Engineer: The target is an acyl carrier protein from Actinomycetes: MLIDSSTVEPLVRAAIGNAMRISLQDWPADRPLEEVPDGIFDSLVRLDAVARLEQKLGAGSLDLEKGAGRLGSIASITDWIVSELGARA

The starting antibody Fv, with heavy (HC) and light (LC) chains each numbered sequentially, is: VH: QVQLVQSGAEVKKPGASVKLSCKASGYTSDVLRMNWVRQAPGQGLEWIGRIDLSDDFTSYAQKFQGRATLTADESTSTAYMELSSLRSEDTAVYFCAREEYWTPDDPKNYWGQGTLVTVSS VL: DIQMTQSPSSLSASVGDRVTITCRASQSVRNYLNWYQQKPGKAPKLLIYAASTLYSGVPSRFSGSGSGTDFTLTISSLQPEDFATYYCQQDFLTPYTFGQGTKVEIK

Computed backbone of the complex, before any changes:
């Protein structure tokens, strides 16, 4: 699997939607996830989403502390994941 | 209406494997979670694991880790459960069940009809 | 893992009785607590989700209460069709877990 934003963003979108138990199919990638109506985007949801991405991407433990402050949108999480996996090259 | 249709009954010998299917129809959401639950004769409900169809994320009860494998085919909306190294204690009815959504627009809970797996020598 | 302990394991009651079943979690599950009814040879049916929300089509004699670790299912006036086994289940954290069940029998 190629690791770039176009490949990773759909995976991030699915992981967050599954963790939040709500569809994010139409949610803008740069819009804050805290704004999702009737959704909860908290630390447990973030941990769940990261665990899903680790399993899907075959990655070892992704460091949530390195992502601190960057886990607010689909786009920022995508950029963080792409950066983390590129740094492991 | 959302329906879950499970594959037919199985009879197996100890040491064999079984692969069960659960086909969902009527799903319209990209957030689909399929749970597998079993019930031995005269016993309570026991959760085996869950697979999320859109990202294939899996979680298992510790007792089934390494023996159960959950997979899915998103294109056919079908989830599968394979259980290896069968023993007589695995004799049970196996259910698939949709995990409940919290949004008001989604169906809350559907269970398949159950598949009896009998393991006997 | 979060253990779910139901009480009692079984009870006998008459039509019209008020029935109370309790469920205790080994750690907080917030309101992620479901109640199921199961009759022999059938799949379980959802009664209550999110601790206290009545599922669509379920009679109003069923109610759920509690949060955190202590939960109660109440049947205000038992009907003949309510003789079944009842399970609580947490869906807060995987592995999801069920209580051991409470069999409600006619007296």
């Amino acid at each position: 699997m190629l690791i770039d934003s176009s490949t990773v963003e759909p995976l991030v979108r699915a992981a967050i939607g599954n963790a939040m138990r709500i569809s994010l199919q139409d949610w803008p990638a740069d819009r804050p996830l805290e704004e999702v109506p009737d959704g909860i985007f908290d630390s447990l949801v973030r941990l769940d989403a990261v665990a899903r991405l680790e399993q899907k991407l075959g990655a070892g433990s992704l460091d949530l502390e390195k992502g601190a402050g960057r886990l607010g949108s689909i786009a920022s999480i995508t950029d963080w994941i792409v950066s983390e996996l590129g740094a492991r090259a | 209406q959302v329906q879950l249709v499970q594959s037919g009954a199985e009879v197996k010998k100890p040491g064999a494997s079984v692969k069960l299917s659960c086909k969902a129809s009527g799903y319209t959401s990209d957030v689909l979670r399929m749970n597998w639950v079993r019930q031995a004769p005269g016993q309570g409900l026991e959760w085996i694991g869950r697979i999320d169809l859109s990202d294939d994320f899996t979680s298992y009860a510790q007792k089934f880790q390494g023996r159960a494998t959950l997979t899915a085919d998103e294109s056919t909306s079908t989830a599968y459960m394979e259980l290896s190294s069968l023993r007589s204690e695995d004799t049970a009815v196996y259910f698939c069940a949709r995990e409940e959504y919290w949004t008001p627009d989604d169906p809350k809970n559907y269970w398949g009809q159950g598949t009896l797996v009998t393991v006997s020598s | 893992d979060i253990q779910m302990t139901q009480s009692p394991s079984s009870l006998s009651a008459s039509v019209g009785d008020r029935v109370t079943i309790t469920c205790r979690a080994s750690q907080s599950v917030r309101n992620y607590l479901n109640w199921y009814q199961q009759k022999p040879g059938k799949a379980p049916k959802l009664l209550i989700y999110a601790a206290s929300t009545l599922y669509s089509g379920v009679p109003s004699r069923f109610s759920g209460s509690g949060s955190g670790t202590d939960f109660t299912l109440t049947i205000s006036s038992l009907q003949p069709e309510d003789f079944a086994t009842y399970y609580c289940q947490q869906d807060f954290l995987t592995p999801y877990t069920f209580g051991q069940g409470t069999k409600v029998e006619i007296k």

Analyst: All structures and outcomes here are computed predictions, plausible but not verified by measurement.

Engineer: How do HC R33Y, D56G and F57Y together affect the thermodynamic favourability of binding?

Analyst: It is predicted to go down. In the starting design, our template, HC R33 hydrogen-bonds to the backbone of target N18, HC D56 forms a salt bridge with target K56, and HC F57 rests against target A51, R52 and Q55. The mutant cannot be placed reliably on the target, and no single mutation can be blamed.

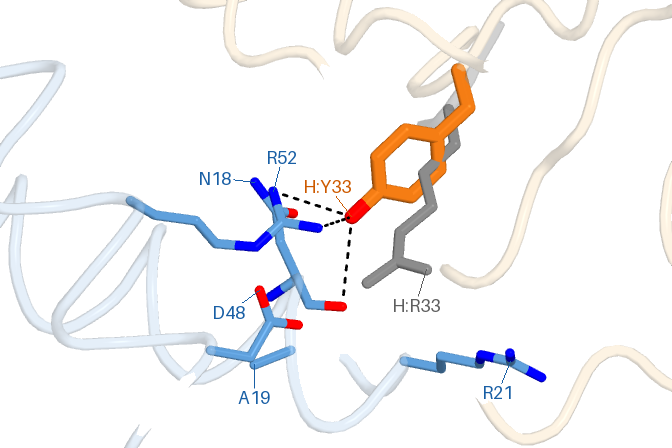
HC R33Y near target N18, R21 and R52, with the old side chain gray, the new one orange and target residues blue. Only one of the repeated predictions is pictured each time, with dashes for its possible hydrogen bonds; the discussion ignores those that don't recur across predictions.

Engineer: Should I worry about what HC D30S does to binding?

Analyst: No, it is predicted to leave binding about the same, so the template stays. The aspartate in CDR-H1 hydrogen-bonds to target S23, while serine finds no lasting partner. That bond seems to contribute little here.

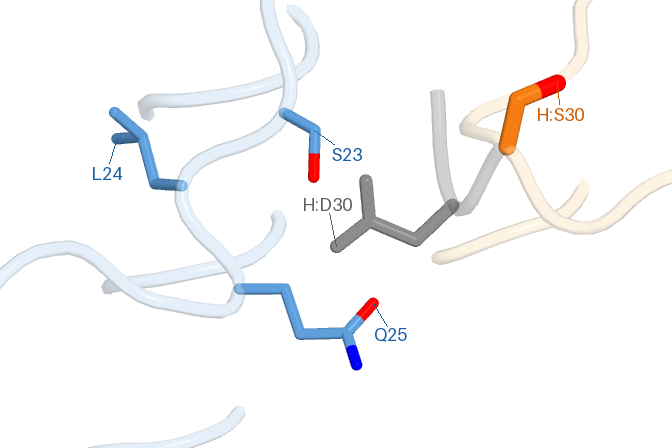
HC D30S beside target S23, L24 and Q25.

Engineer: Is the HC D55E mutant predicted to be the better binder?

Analyst: No, predicted worse. HC D55 in CDR-H2 hydrogen-bonds to target N18 and pairs with the positive charge of target R52. Glutamate keeps the negative charge, yet the binding geometry becomes uncertain. Its extra methylene may carry the carboxylate past the spot where it can reach both partners.

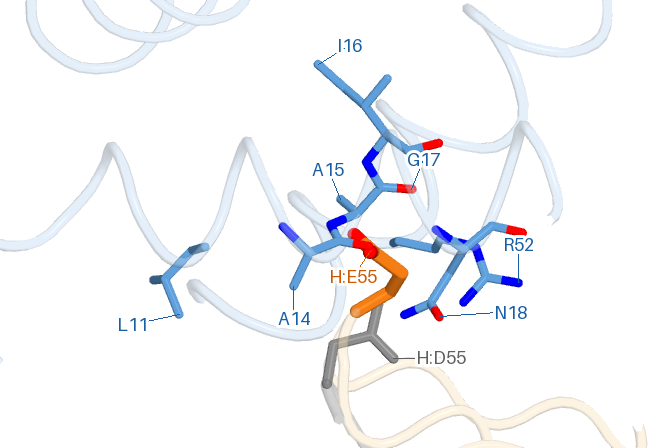
HC D55E laid onto the template's pose, near target N18 and R52.

Engineer: With HC D55G, HC Y101W and LC R30K, does the mutant bind more tightly or more loosely than the template?

Analyst: More loosely, by prediction, and with no dependable placement. Glycine removes the HC D55 side chain that engages target N18 and R52. In the template, HC Y101 only grazes target R21, and LC R30 forms a salt bridge with target D42. Losing the aspartate is a plausible cause, but the mutations are not separated.

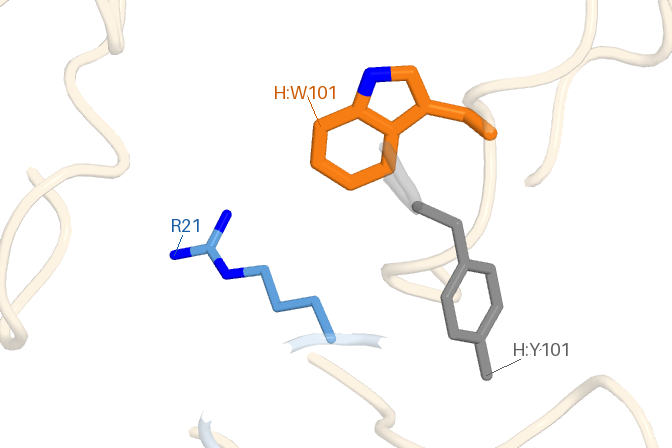
HC Y101W laid onto the template's pose, beside target R21.

Engineer: Categorise HC F57A: affinity-enhancing, affinity-reducing or affinity-neutral.

Analyst: Affinity-reducing, in the model. The CDR-H2 phenylalanine covers target A51, R52 and Q55, and with alanine no clear binding mode emerges. Long polar side chains have hydrocarbon stretches that a ring can lie on, and a methyl group probably cannot span them.

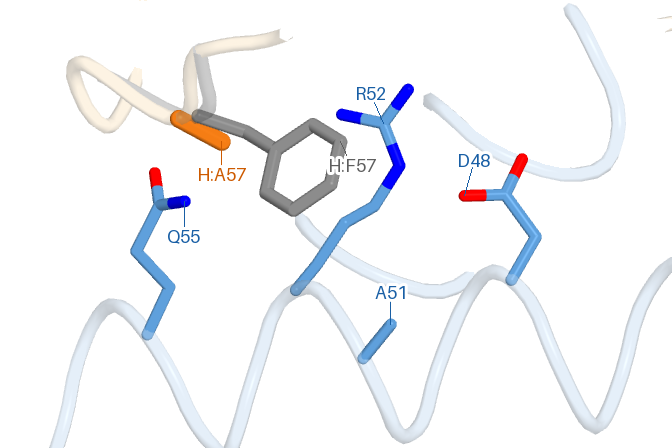
HC F57A laid onto the template's pose, facing target A51, R52 and Q55.

Engineer: What does LC D91Y do to the favourability of binding?

Analyst: It is predicted to rise sharply, and this mutant becomes the template. Position 91 in CDR-L3 makes a backbone hydrogen bond to target R21 with either side chain, so the contacts do not explain the gain.

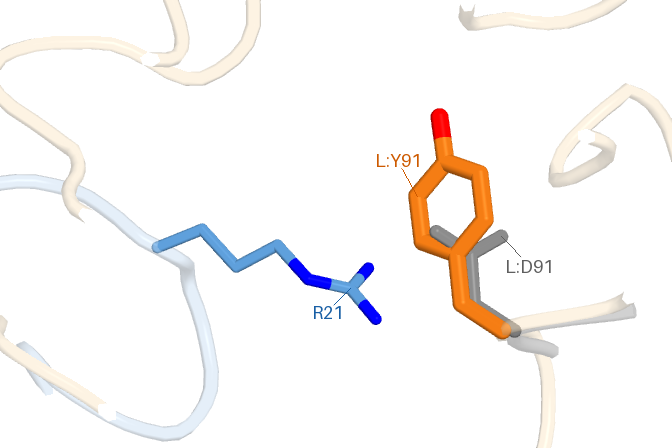
LC D91Y beside target R21.

Engineer: Is HC F57W any cause for concern?

Analyst: Yes, binding is predicted to worsen greatly. Phenylalanine lies against target R52 and Q55 in this template, whereas the tryptophan mutant has no trustworthy placement. Since alanine also loses, the site may need a ring of a particular size and shape.

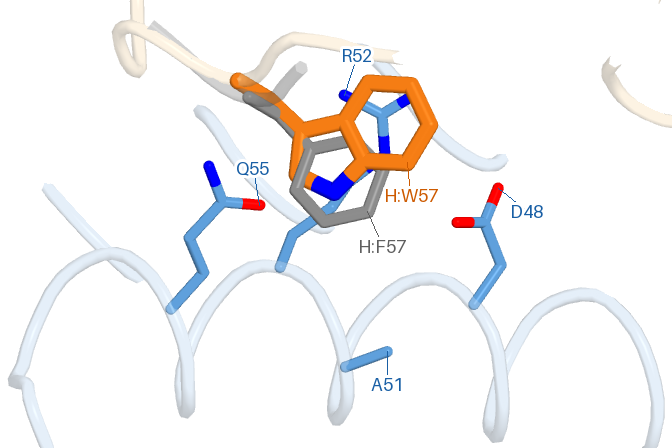
HC F57W near target A51, R52 and Q55.

Engineer: Do HC V31Y, D52W and F57K make a better binder?

Analyst: No, predicted far worse. In the template, HC V31 nestles against target G17, R21 and I22, HC D52 forms a salt bridge with target R52, and HC F57 lies on target R52 and Q55. The mutant's arrangement is unresolved. Added bulk, a lost negative charge and a lysine near the target's arginine could each hurt.

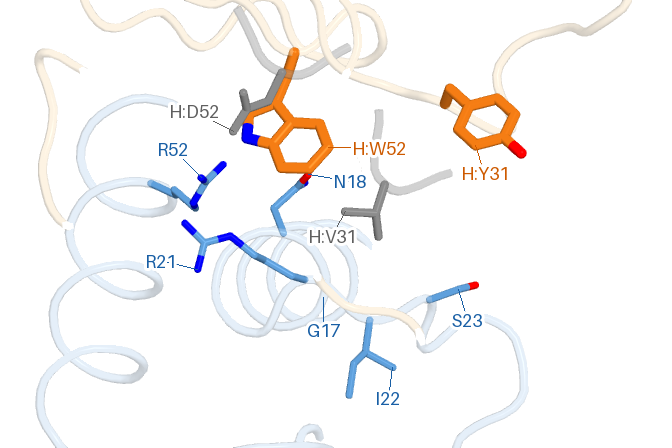
HC V31Y and D52W laid onto the template's pose, near target G17, R21, I22 and R52.

Engineer: Does HC R33H bind more tightly or more loosely than the template?

Analyst: Neither; it is expected to bind about as well, and is not adopted. The CDR-H1 arginine bonds to the backbone of target N18 but sits near the like charges of target R21 and R52. Histidine, mostly neutral, still bonds to N18. Target R21 gains a hydrogen bond from LC Y96, but loses packing from HC V31 and LC Y32 and now lies near positive HC R50. The gains and losses may cancel.

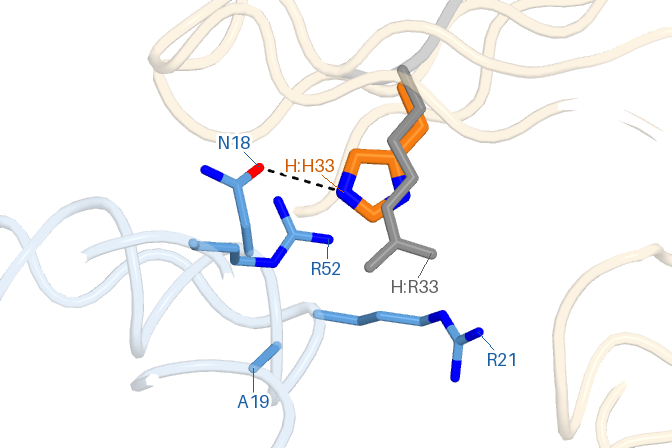
HC R33H among target N18, R21 and R52.

Engineer: How would you categorise the effect on affinity of HC L32I, HC W102Y and LC Y91D together?

Analyst: Affinity-enhancing, as computed, and all are carried into the template. HC 32 only brushes target N18 either way. HC Y102 in CDR-H3 keeps the main-chain hydrogen bond with target S23 and now also presses against that residue. LC 91 returns to aspartate, this time forming a salt bridge with target R21, which also gains a hydrogen bond from HC Y101. Better engagement of R21 and S23 may be the reason, but no mutation earns the credit alone.

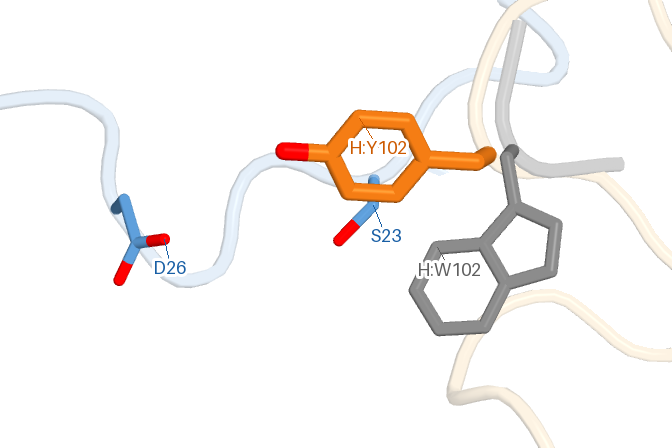
HC W102Y beside target S23 and D26.

Engineer: How is the favourability of binding affected by HC F57S?

Analyst: It is predicted to fall steeply. The template's ring sits on target A51, R52 and Q55, and the serine mutant has no well-defined position on the target. Like alanine, serine probably offers too little surface to replace it.

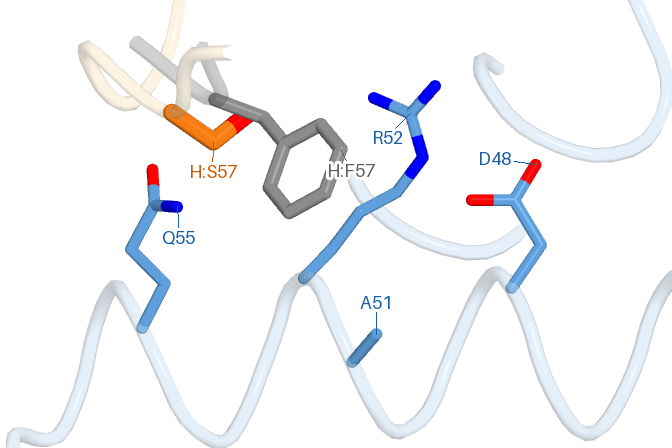
HC F57S laid onto the template's pose, near target A51, R52 and Q55.

Engineer: Should I worry about HC R33H on the present template?

Analyst: No, here it is predicted to enhance binding, and it joins the template. Histidine again bonds to target N18 and removes a positive charge near target R21 and R52, while LC Y96 gains a hydrogen bond to R21. Losses include the bonds from HC Y101 to target R21 and from HC T58 to target Q55. The same mutation is neutral on the earlier template, so its value depends on its surroundings, perhaps on LC D91 now pairing with R21.

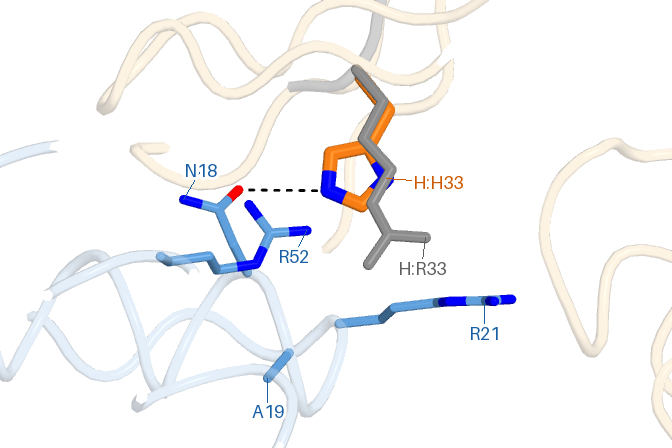
HC R33H with target N18, A19, R21 and R52.

Engineer: Is the mutant with HC D30A, V31I and Y101Q the better binder?

Analyst: No, predicted much worse, with no reliable bound arrangement. In the template, HC D30 hydrogen-bonds to target S23 and Q25, HC V31 fits against target G17 and N18, and HC Y101 leans on target R21. The mutations remove a carboxylate, enlarge the valine and take away a ring, and their shares of the loss are unknown.

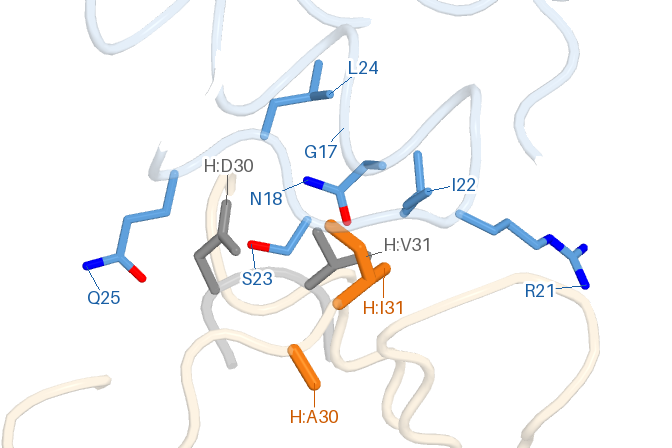
HC V31I and D30A near target G17, N18, S23 and Q25.

Engineer: Does HC H33T tighten or loosen binding?

Analyst: It is predicted to loosen it greatly. Histidine hydrogen-bonds to target N18, while threonine makes no lasting contact, probably because it is too short. Avoiding arginine's charge therefore seems insufficient unless the side chain still reaches N18.

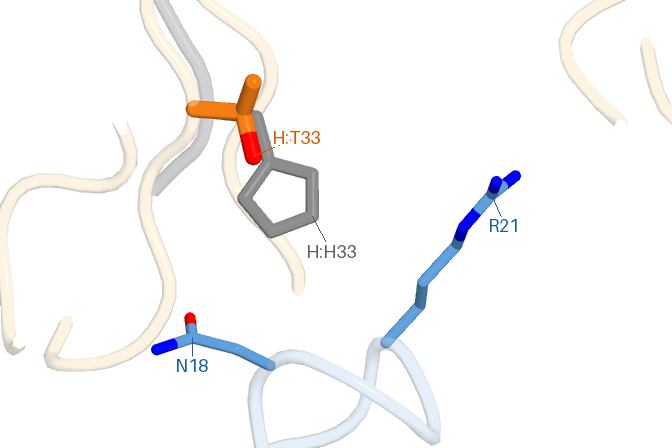
HC H33T beside target N18 and R21.

Engineer: Categorise HC V31F: does it enhance affinity, reduce it or leave it alone?

Analyst: It is strongly affinity-reducing in the model. Phenylalanine keeps valine's contacts with target G17 and N18 and extends to target S23. But neighbouring HC D30 loses its hydrogen bond to S23 and its packing against target S23 and Q25. The ring may crowd the loop out of place, since losing that bond alone costs little in the earlier HC D30S mutant.

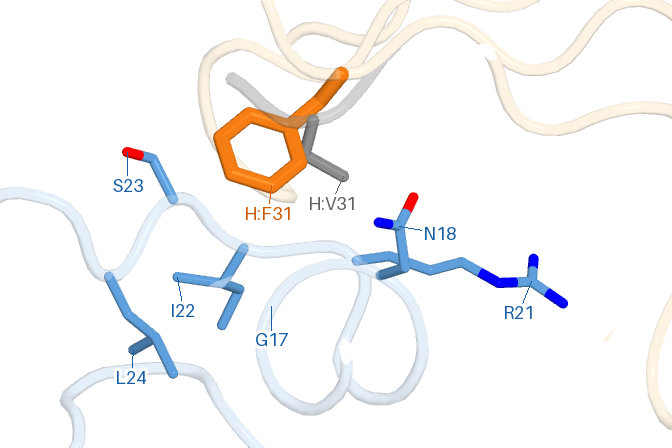
HC V31F near target G17, N18 and S23.

Engineer: How does HC T103S affect the favourability of binding?

Analyst: It is predicted to be essentially unaffected, and the template keeps threonine. Neither side chain at this CDR-H3 position makes a persistent contact with the target, so dropping a methyl group presumably matters little.

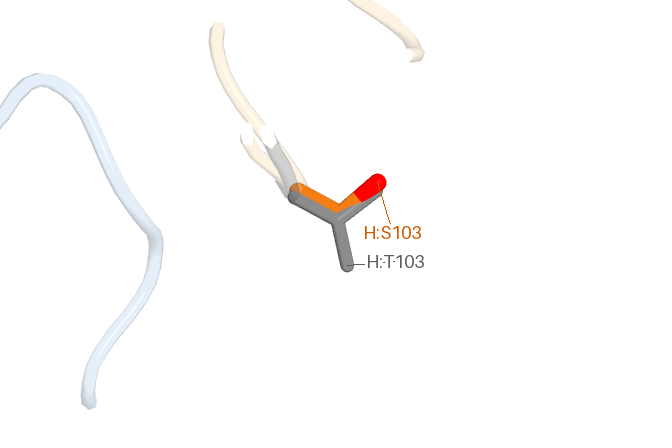
HC T103S, with no target residue close enough to be drawn.

Engineer: Should I be concerned about combining HC H33N, S54L and Y102T?

Analyst: Yes, binding is predicted to be far weaker. HC H33 and S54 both hydrogen-bond to target N18. The new asparagine finds no stable partner, and leucine, which lacks a hydroxyl, merely skims target A14 and K56. HC T102 keeps the main-chain bond with target S23. Losing the bonds to N18 is a likely cause, consistent with HC H33T, though this mutant does not isolate it.

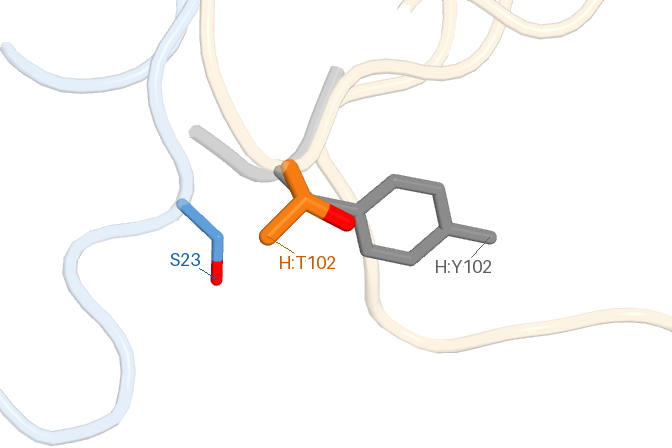
HC Y102T beside target S23.

Engineer: Which design comes out best overall?

Analyst: The one carrying HC L32I, R33H and W102Y, with LC 91 back at its original aspartate. It is predicted to bind far better than the start, and its interface is modelled with confidence. Its sequence is: VH: QVQLVQSGAEVKKPGASVKLSCKASGYTSDVIHMNWVRQAPGQGLEWIGRIDLSDDFTSYAQKFQGRATLTADESTSTAYMELSSLRSEDTAVYFCAREEYYTPDDPKNYWGQGTLVTVSS VL: DIQMTQSPSSLSASVGDRVTITCRASQSVRNYLNWYQQKPGKAPKLLIYAASTLYSGVPSRFSGSGSGTDFTLTISSLQPEDFATYYCQQDFLTPYTFGQGTKVEIK

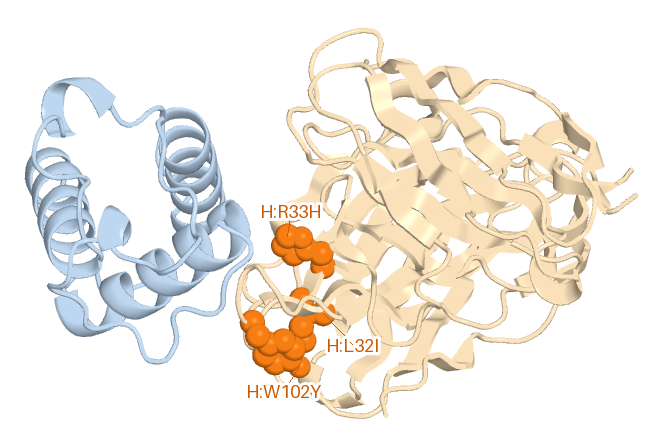
The whole final complex, with the target pale blue, the binder pale orange and the side chains that differ from the start as orange spheres.

Engineer: What does this target want from a binder?

Analyst: The predictions favour hydrogen-bonding partners around target N18 and acidic partners for its arginines. HC H33, S54 and D55 surround N18. At HC 33, histidine matches or beats arginine, apparently by reaching N18 without adding positive charge. Target R52 pairs with HC D52 and D55, and at 55 aspartate is preferred to the longer glutamate. Phenylalanine at HC 57 lies on target R52 and Q55, and every mutant replacing it fares worse.

Target R21 is held by LC D91 and the tyrosines LC Y32, LC Y96 and HC Y101, although tyrosine at LC 91 also does well in an earlier template. A compact valine at HC 31 seems to leave room for HC D30 to meet target S23 and Q25, while HC Y102 bonds to S23 through its backbone. Further out, LC R30 pairs with target D42 and LC F92 covers target L44.

The predictions argue against a bulky ring at HC 31, a side chain too short to reach N18 at HC 33, and either a small residue or tryptophan at HC 57. They also suggest revisiting a neutral mutation once its neighbours have changed.